Student: The target is a malectin-like domain-containing protein from Pooideae grasses, possibly just one domain: MRNQCASRTMAPRWWLLILCLAGNELHGRAQLDSRGFINIDCGLQGEESYVNDETKLVYVSDAGFTNSGTPYNISAENYRPWRSRNVRSLRSFPDGVRNCYTLGSLVSGLKYLFRATFLYGNYDGLNKRPATFDLYIGVNFWMVVNMSWWGLDQDNTATVEAIIVVPRDLVQVCLVNTGGGTPFISGLELRPLKMSLYPQAMVP

The starting nanobody is: EVQLVESGGGLVQAGESLRLSCAASGSIAGFLLLGWYRQPPGKQREGVAAINIVGSINYAESVKGRFAISKANAKNTVYLQMNSLRPEDTAVYYCKVVLSMGLYWGQGTQVTVSS

Where do they meet?

Tutor: Structures and outcomes here are computed rather than measured, with binding predicted from a model's assessment of the interface. Numbering runs sequentially along each chain.

In the binder's CDR1 loop, Leu32 rests on target Val60 and Leu33 on target Glu48, which also hydrogen-bonds to framework Tyr37. CDR2 covers target Ala63 to Phe65, with binder Ile53 also reaching target Ile38 and Ser105. CDR3 spans two target stretches, Ser34 to Phe37 and Ser49 to Val51. Each binder mutant is compared with the baseline, the best design so far.

Student: What happens with Ile53Asn in CDR2, plus Lys96Leu and Ser100Thr in CDR3?

Tutor: That mutant comes out far behind in the prediction, with no reliable pose. Asparagine puts a polar group where isoleucine met target Ile38 and Phe65, leucine cannot keep lysine's hydrogen bond to target Ser49, and threonine adds bulk beside target Ser34 and Gly36. Any of these could contribute.

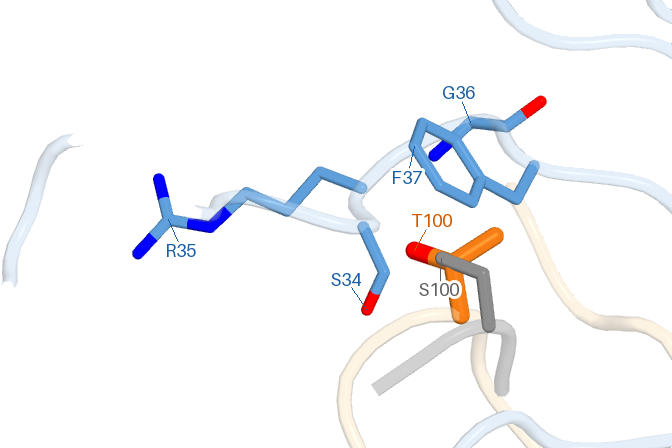
Ser100Thr is overlaid on the earlier pose near target Ser34 to Phe37, with the old side chain gray, the new one orange and target residues blue. In every panel, a dashed line is a polar contact in that particular model; the description keeps to bonds found in a majority of the models.

Student: And Gly30Phe in CDR1 with Asn52Ser in CDR2?

Tutor: The prediction puts it far behind, without a dependable placement. Binder Gly30 has no steady contact, while Asn52 hydrogen-bonds to the backbone of target Ala63. Shorter serine might miss that bond, but the two effects cannot be separated.

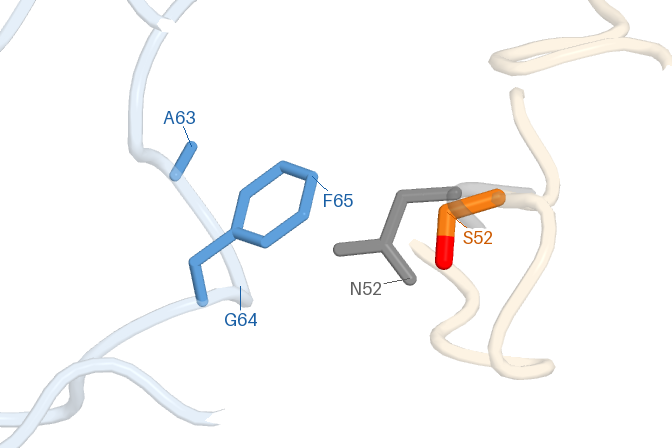
Asn52Ser is overlaid on the earlier pose beside target Ala63, Gly64 and Phe65.

Student: What about Leu32Glu in CDR1 and Leu103Val in CDR3?

Tutor: This also falls far behind, and its pose is uncertain. Glutamate brings a charge to where leucine touched target Val60, plausibly a costly burial. Valine shortens the side chain that lay across target Ser49, Tyr50 and Val51.

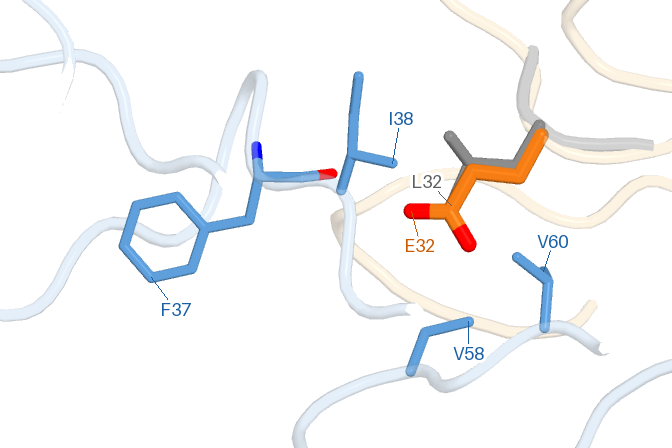
Leu32Glu is overlaid on the earlier pose among target Phe37, Ile38, Val58 and Val60.

Student: How do the CDR3 neighbors Leu99Ile and Ser100Gln fare?

Tutor: They come out far behind, with no trustworthy pose. Binder Leu99 only grazes target Val58, but Ser100 hydrogen-bonds to target Ser34 and Gly36. Glutamine may be too long for that close fit.

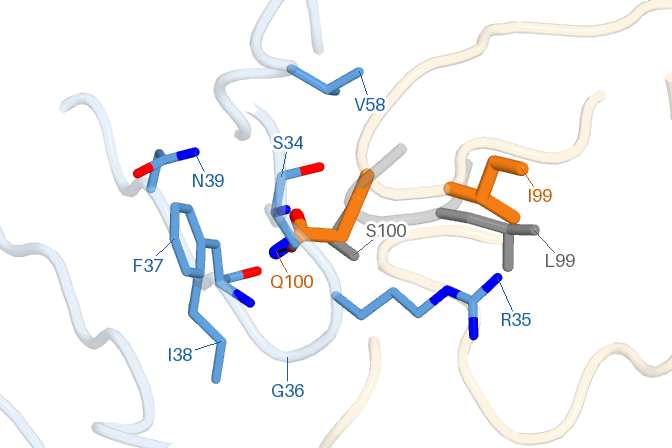
Ser100Gln and Leu99Ile appear with target Ser34 to Asn39 and Val58.

Student: And Val98Ala with Met101Glu, in the same loop?

Tutor: This mutant comes out ahead in the prediction and becomes the baseline. Where methionine simply lay against target Arg35, glutamate adds a salt bridge. Alanine eases off target Ser49, while binder Leu32 gains target Ile38 and Val58, and binder Ser100 loses its bond to target Gly36. Either charge pairing or the loop's resettling could explain the gain.

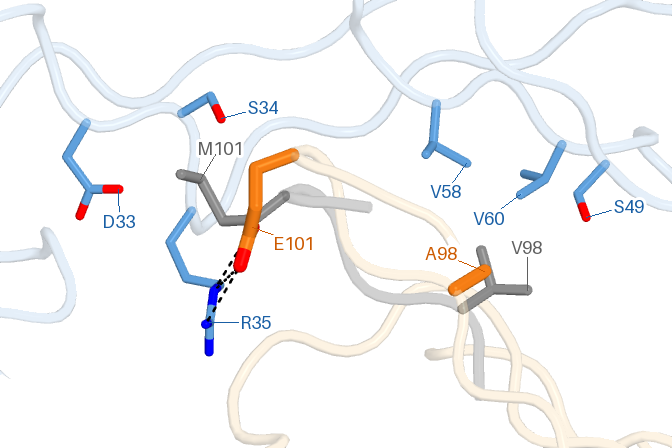
Met101Glu and Val98Ala appear with target Arg35, Ser49 and Val58.

Student: What of Asn52Ser, Leu99Val and Glu101Gln?

Tutor: They land far behind, with no settled pose. Neutral glutamine cannot keep the salt bridge to target Arg35. However, the mutant also alters binder Asn52, which meets target Ala63 and Phe65, and shortens the lightly engaged Leu99, so charge may not be the cause.

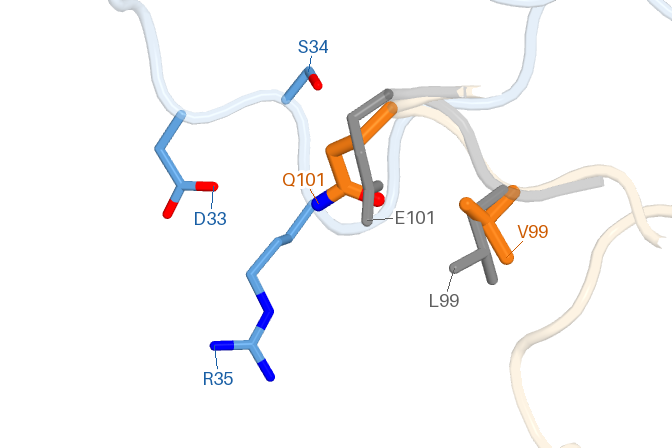
Glu101Gln and Leu99Val are shown beside target Asp33, Ser34 and Arg35.

Student: Suppose each loop changes, with Ser27Arg, Ser56Asp and Gly102Arg?

Tutor: The result is far behind and cannot be placed reliably. Binder Ser27's backbone bonds to target Arg35, so arginine there might meet repulsion. Aspartate adds charge against target Gly64, and replacing glycine adds bulk near target Val58.

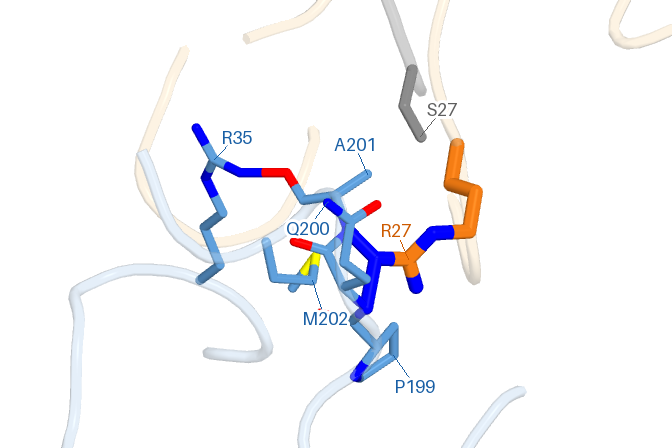
Ser27Arg is shown with target Arg35 and Pro199 to Met202.

Student: How about Asn52Ser, Ser56Lys and Glu101Ser?

Tutor: That comes out behind in the prediction. Binder Ser52 now bonds to the backbone of target Gly64, while Lys56 takes over the bond to target Ala63 and reaches Asn67. But the salt bridge to target Arg35 goes, as do backbone bonds from binder Ala29 and Ile53. Those losses may outweigh the new contacts.

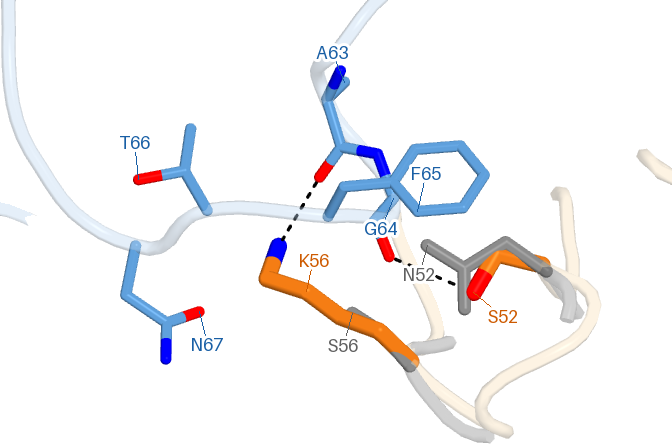
Ser56Lys and Asn52Ser are drawn with target Ala63 to Asn67.

Student: And Ile28Thr in CDR1 with Ser100Val?

Tutor: The pair finishes behind. Binder position 28 has no steady contact either way. Valine keeps the backbone pairing with target Val58 and touches target Leu57, but lacks serine's hydroxyl for bonding to target Ser34. The salt bridge also disappears. A small polar side chain seems better suited to position 100.

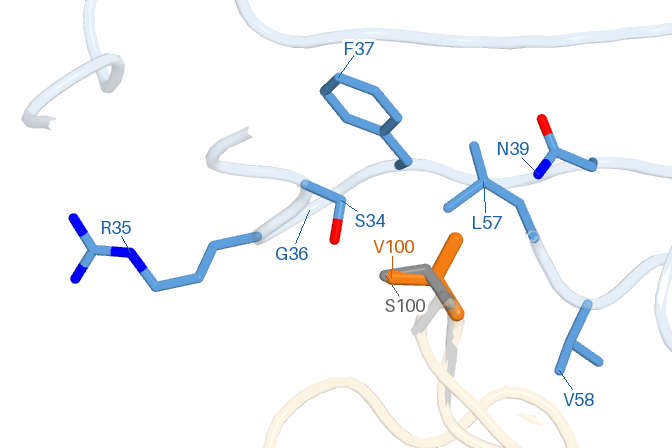
Ser100Val appears among target Ser34, Phe37, Leu57 and Val58.

Student: What do Gly30Phe, Ile53Met and Ile57Ala do together?

Tutor: They come out ahead, and all are carried forward. Phenylalanine reaches target Gly36 and Val107, where glycine offered no side chain. Flexible methionine keeps target Phe65 and Ser105 and adds Ile38 and Gly104. Binder position 57, in CDR2, stays unengaged. Broader nonpolar packing probably helps, even though the salt bridge to target Arg35 is lost.

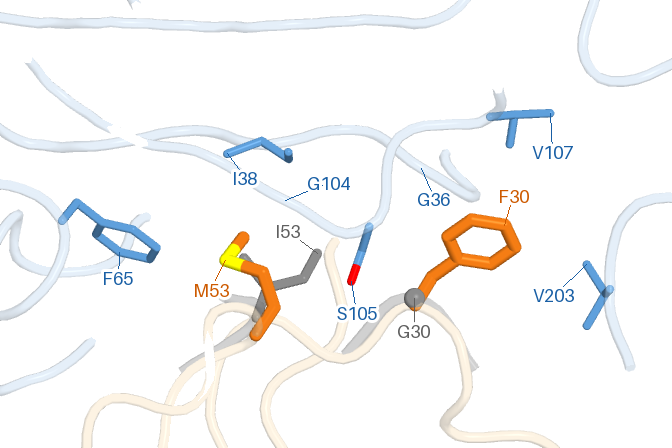
Ile53Met and Gly30Phe are shown with target Gly36, Ile38, Phe65, Gly104, Ser105 and Val107.

Student: What about Glu101Asp and Leu103Lys?

Tutor: The prediction leaves them far behind. Aspartate restores the salt bridge to target Arg35, but lysine trades leucine's packing on target Tyr50 and Val51 for a hydrogen bond to Ser49. Binder Leu32 and Met53 lose some packing too. New polar bonds apparently do not repay those losses.

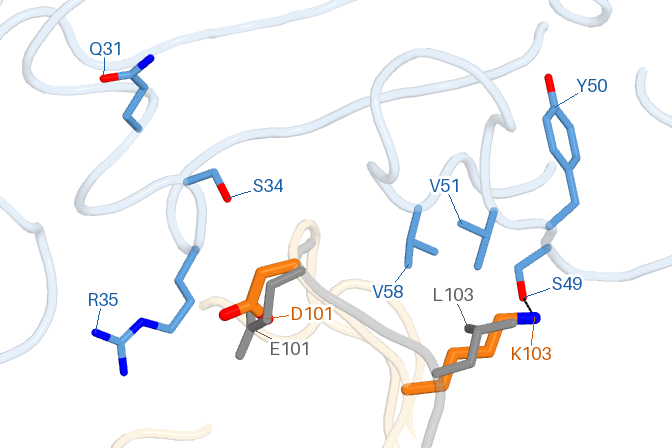
Leu103Lys and Glu101Asp appear with target Arg35, Ser49 to Val51, and Val58.

Student: And Leu32Val, Glu101Arg and Leu103Phe?

Tutor: Far behind, with no credible pose. Valine shortens the reach toward target Ile38, Val58 and Val60, while phenylalanine puts a rigid ring where leucine fitted target Tyr50, Val51 and Val58. Arginine reverses a charge that made only glancing contact. Staying hydrophobic may not suffice when shape changes, though no single cause is isolated.

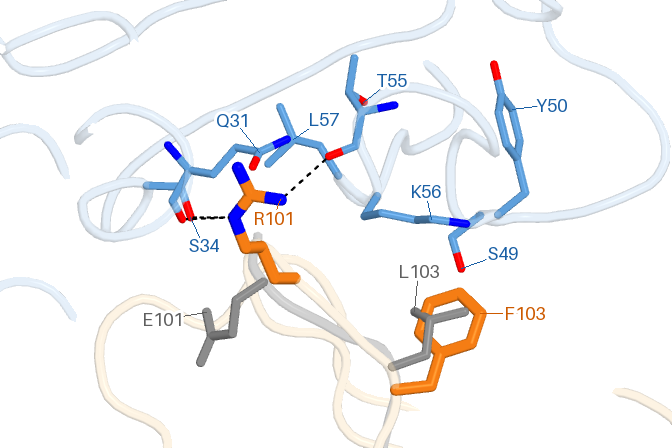
Glu101Arg and Leu103Phe are drawn with target Gln31, Ser34, Ser49, Tyr50 and Lys56.

Student: What if Phe30Gly and Met53Ile restore the original residues?

Tutor: The mutant comes out behind. Glycine gives up target Gly36 and Val107, and isoleucine keeps target Ile38, Phe65 and Gly104 but loses Ser105. Since binder Ala57 remains, this supports Phe30 and Met53 as a pair, without showing which matters more.

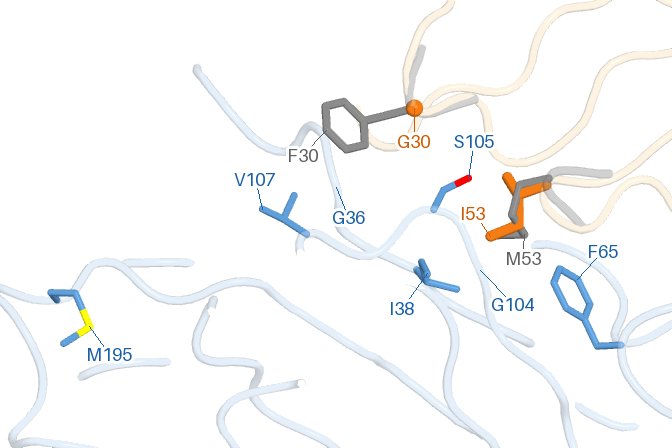
Met53Ile and Phe30Gly appear with target Gly36, Ile38, Phe65, Ser105 and Val107.

Student: How does Phe31Ala in CDR1 do with Glu101Ser?

Tutor: It moves ahead in the prediction, giving a new baseline. Glutamate was only brushing the target, whereas serine bonds through its backbone to target Ser34. Binder Ala29 gains a backbone bond to target Ser105. Neither residue at binder position 31 makes steady contact, so contacts cannot explain its part.

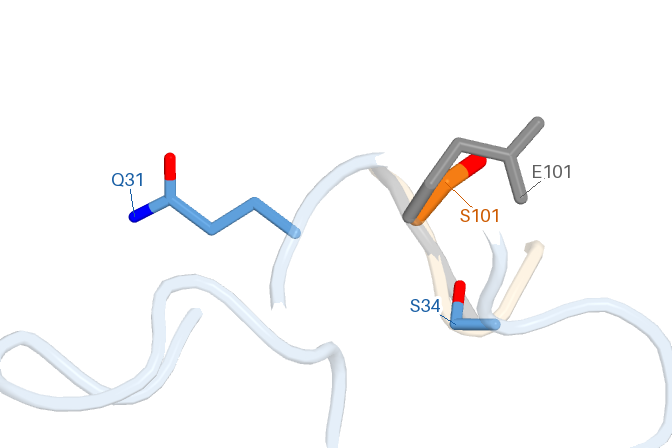
Glu101Ser is shown beside target Gln31 and Ser34.

Student: And Ser56Lys with Asn58Leu, both in CDR2?

Tutor: They come out about level, so the baseline stays. Lysine rests on target Gly64 as serine did. Leucine picks up target Ala63, but binder Val54 loses target Phe65, perhaps an even trade.

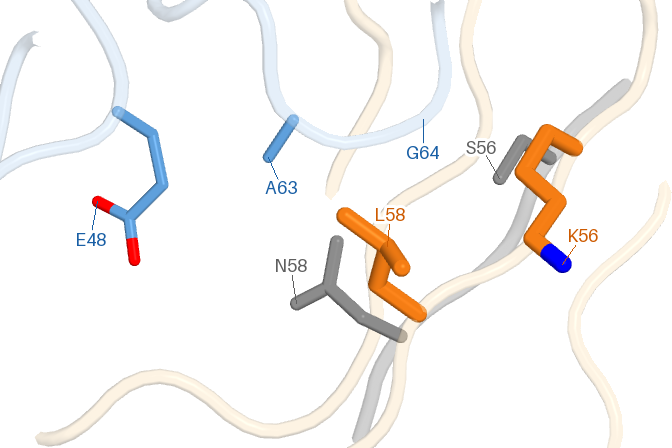
Ser56Lys and Asn58Leu appear with target Glu48, Ala63 and Gly64.

Student: What about Asn52Met, Leu99Ser and Ser101Tyr?

Tutor: This one drops far behind, its placement unresolved. Methionine lengthens a side chain already against target Phe65, tyrosine adds a ring near target Ser34, and serine replaces the leucine skimming target Val58. Crowding or altered loop shape is possible.

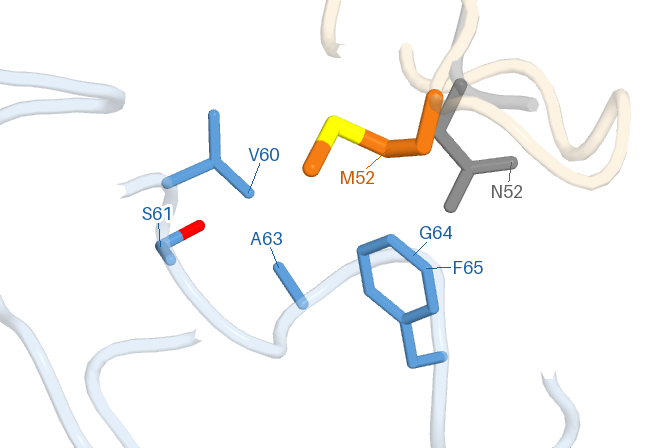
Asn52Met is drawn with target Val60, Ser61 and Ala63 to Phe65.

Student: And Leu32Met with Asn52Ser and Ser56Lys?

Tutor: That combination comes out ahead and becomes the baseline. Methionine keeps target Ile38, Val58 and Val60 and adds Asn39. Serine stays against target Phe65 and bonds to Gly64's backbone, while lysine bonds to target Ala63's backbone and reaches Asn67. The smaller serine may make room for lysine. This same pair fell behind alongside Glu101Ser on an earlier baseline, so either context matters or Met32 supplies the gain.

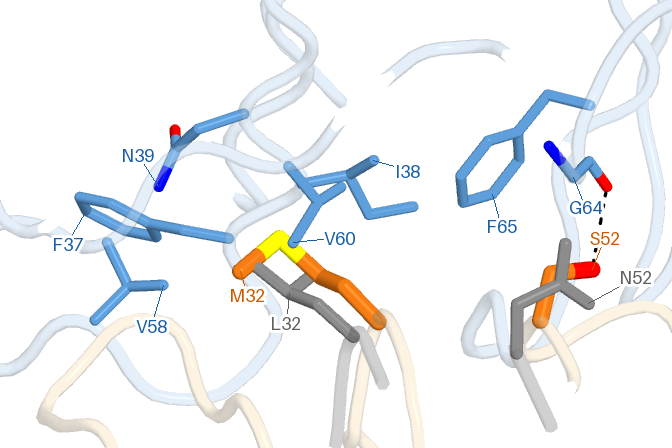
Leu32Met and Asn52Ser appear with target Ile38, Asn39, Val58, Val60, Gly64 and Phe65.

Student: How do Phe30Tyr, Lys56Arg and Leu103Tyr fare?

Tutor: They come out far behind in the prediction. Binder Tyr30 exchanges target Val107 for Arg35, and arginine loses target Ala63 and Asn67. Binder Tyr103 keeps its packing and adds hydrogen bonds to target Ser49 and Tyr50. The losses may dominate, or burying hydroxyl groups may cost more than their bonds return.

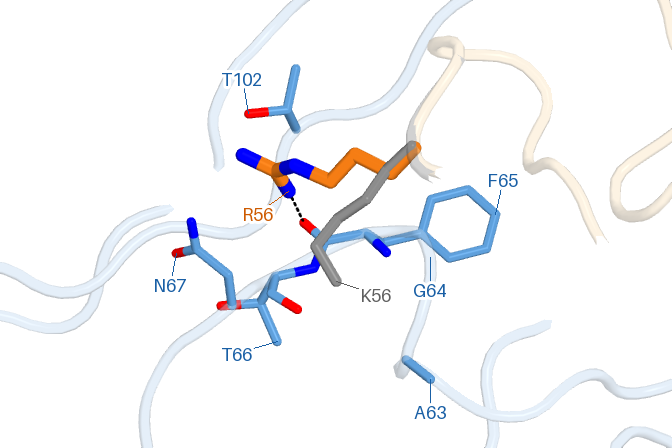
Lys56Arg is shown with target Ala63 to Asn67 and Thr102.

Student: Which design is best overall?

Tutor: The one carrying Gly30Phe, Phe31Ala, Leu32Met, Asn52Ser, Ile53Met, Ser56Lys, Ile57Ala, Val98Ala and Met101Ser. It comes out far ahead of the start, with a confidently predicted interface: EVQLVESGGGLVQAGESLRLSCAASGSIAFAMLLGWYRQPPGKQREGVAAISMVGKANYAESVKGRFAISKANAKNTVYLQMNSLRPEDTAVYYCKVALSSGLYWGQGTQVTVSS

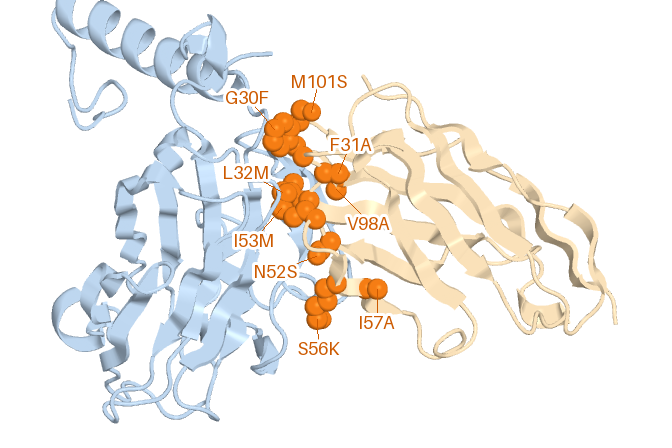
The whole final complex shows the target in pale blue and the binder in pale orange, with side chains that differ from the start as orange spheres.

Student: So what does this target want from a binder?

Tutor: The predictions favor well-fitted nonpolar packing, although grouped changes make each position's preference an inference. Binder Phe30 covers target Gly36 and Val107. Flexible methionines at binder positions 32 and 53 share target Ile38, the first extending to Val58 and Val60, the second to Phe65. Binder Leu103 suits target Tyr50, Val51 and Val58, and every mutant replacing it falls far behind.

Around that packing, they favor hydrogen bonds from a small Ser52 and a long Lys56 on the binder to the target backbone at Gly64 and Ala63. Binder Ser100, small and polar, bonds to target Asn39 and pairs backbones with target Val58. Binder Tyr37 and Lys96 keep their bonds to target Glu48 and Ser49.

They argue against charge at binder positions 32 and 103, a polar residue at 53, extra bulk at 100, and giving up packing for a salt bridge to target Arg35, which the best design does without.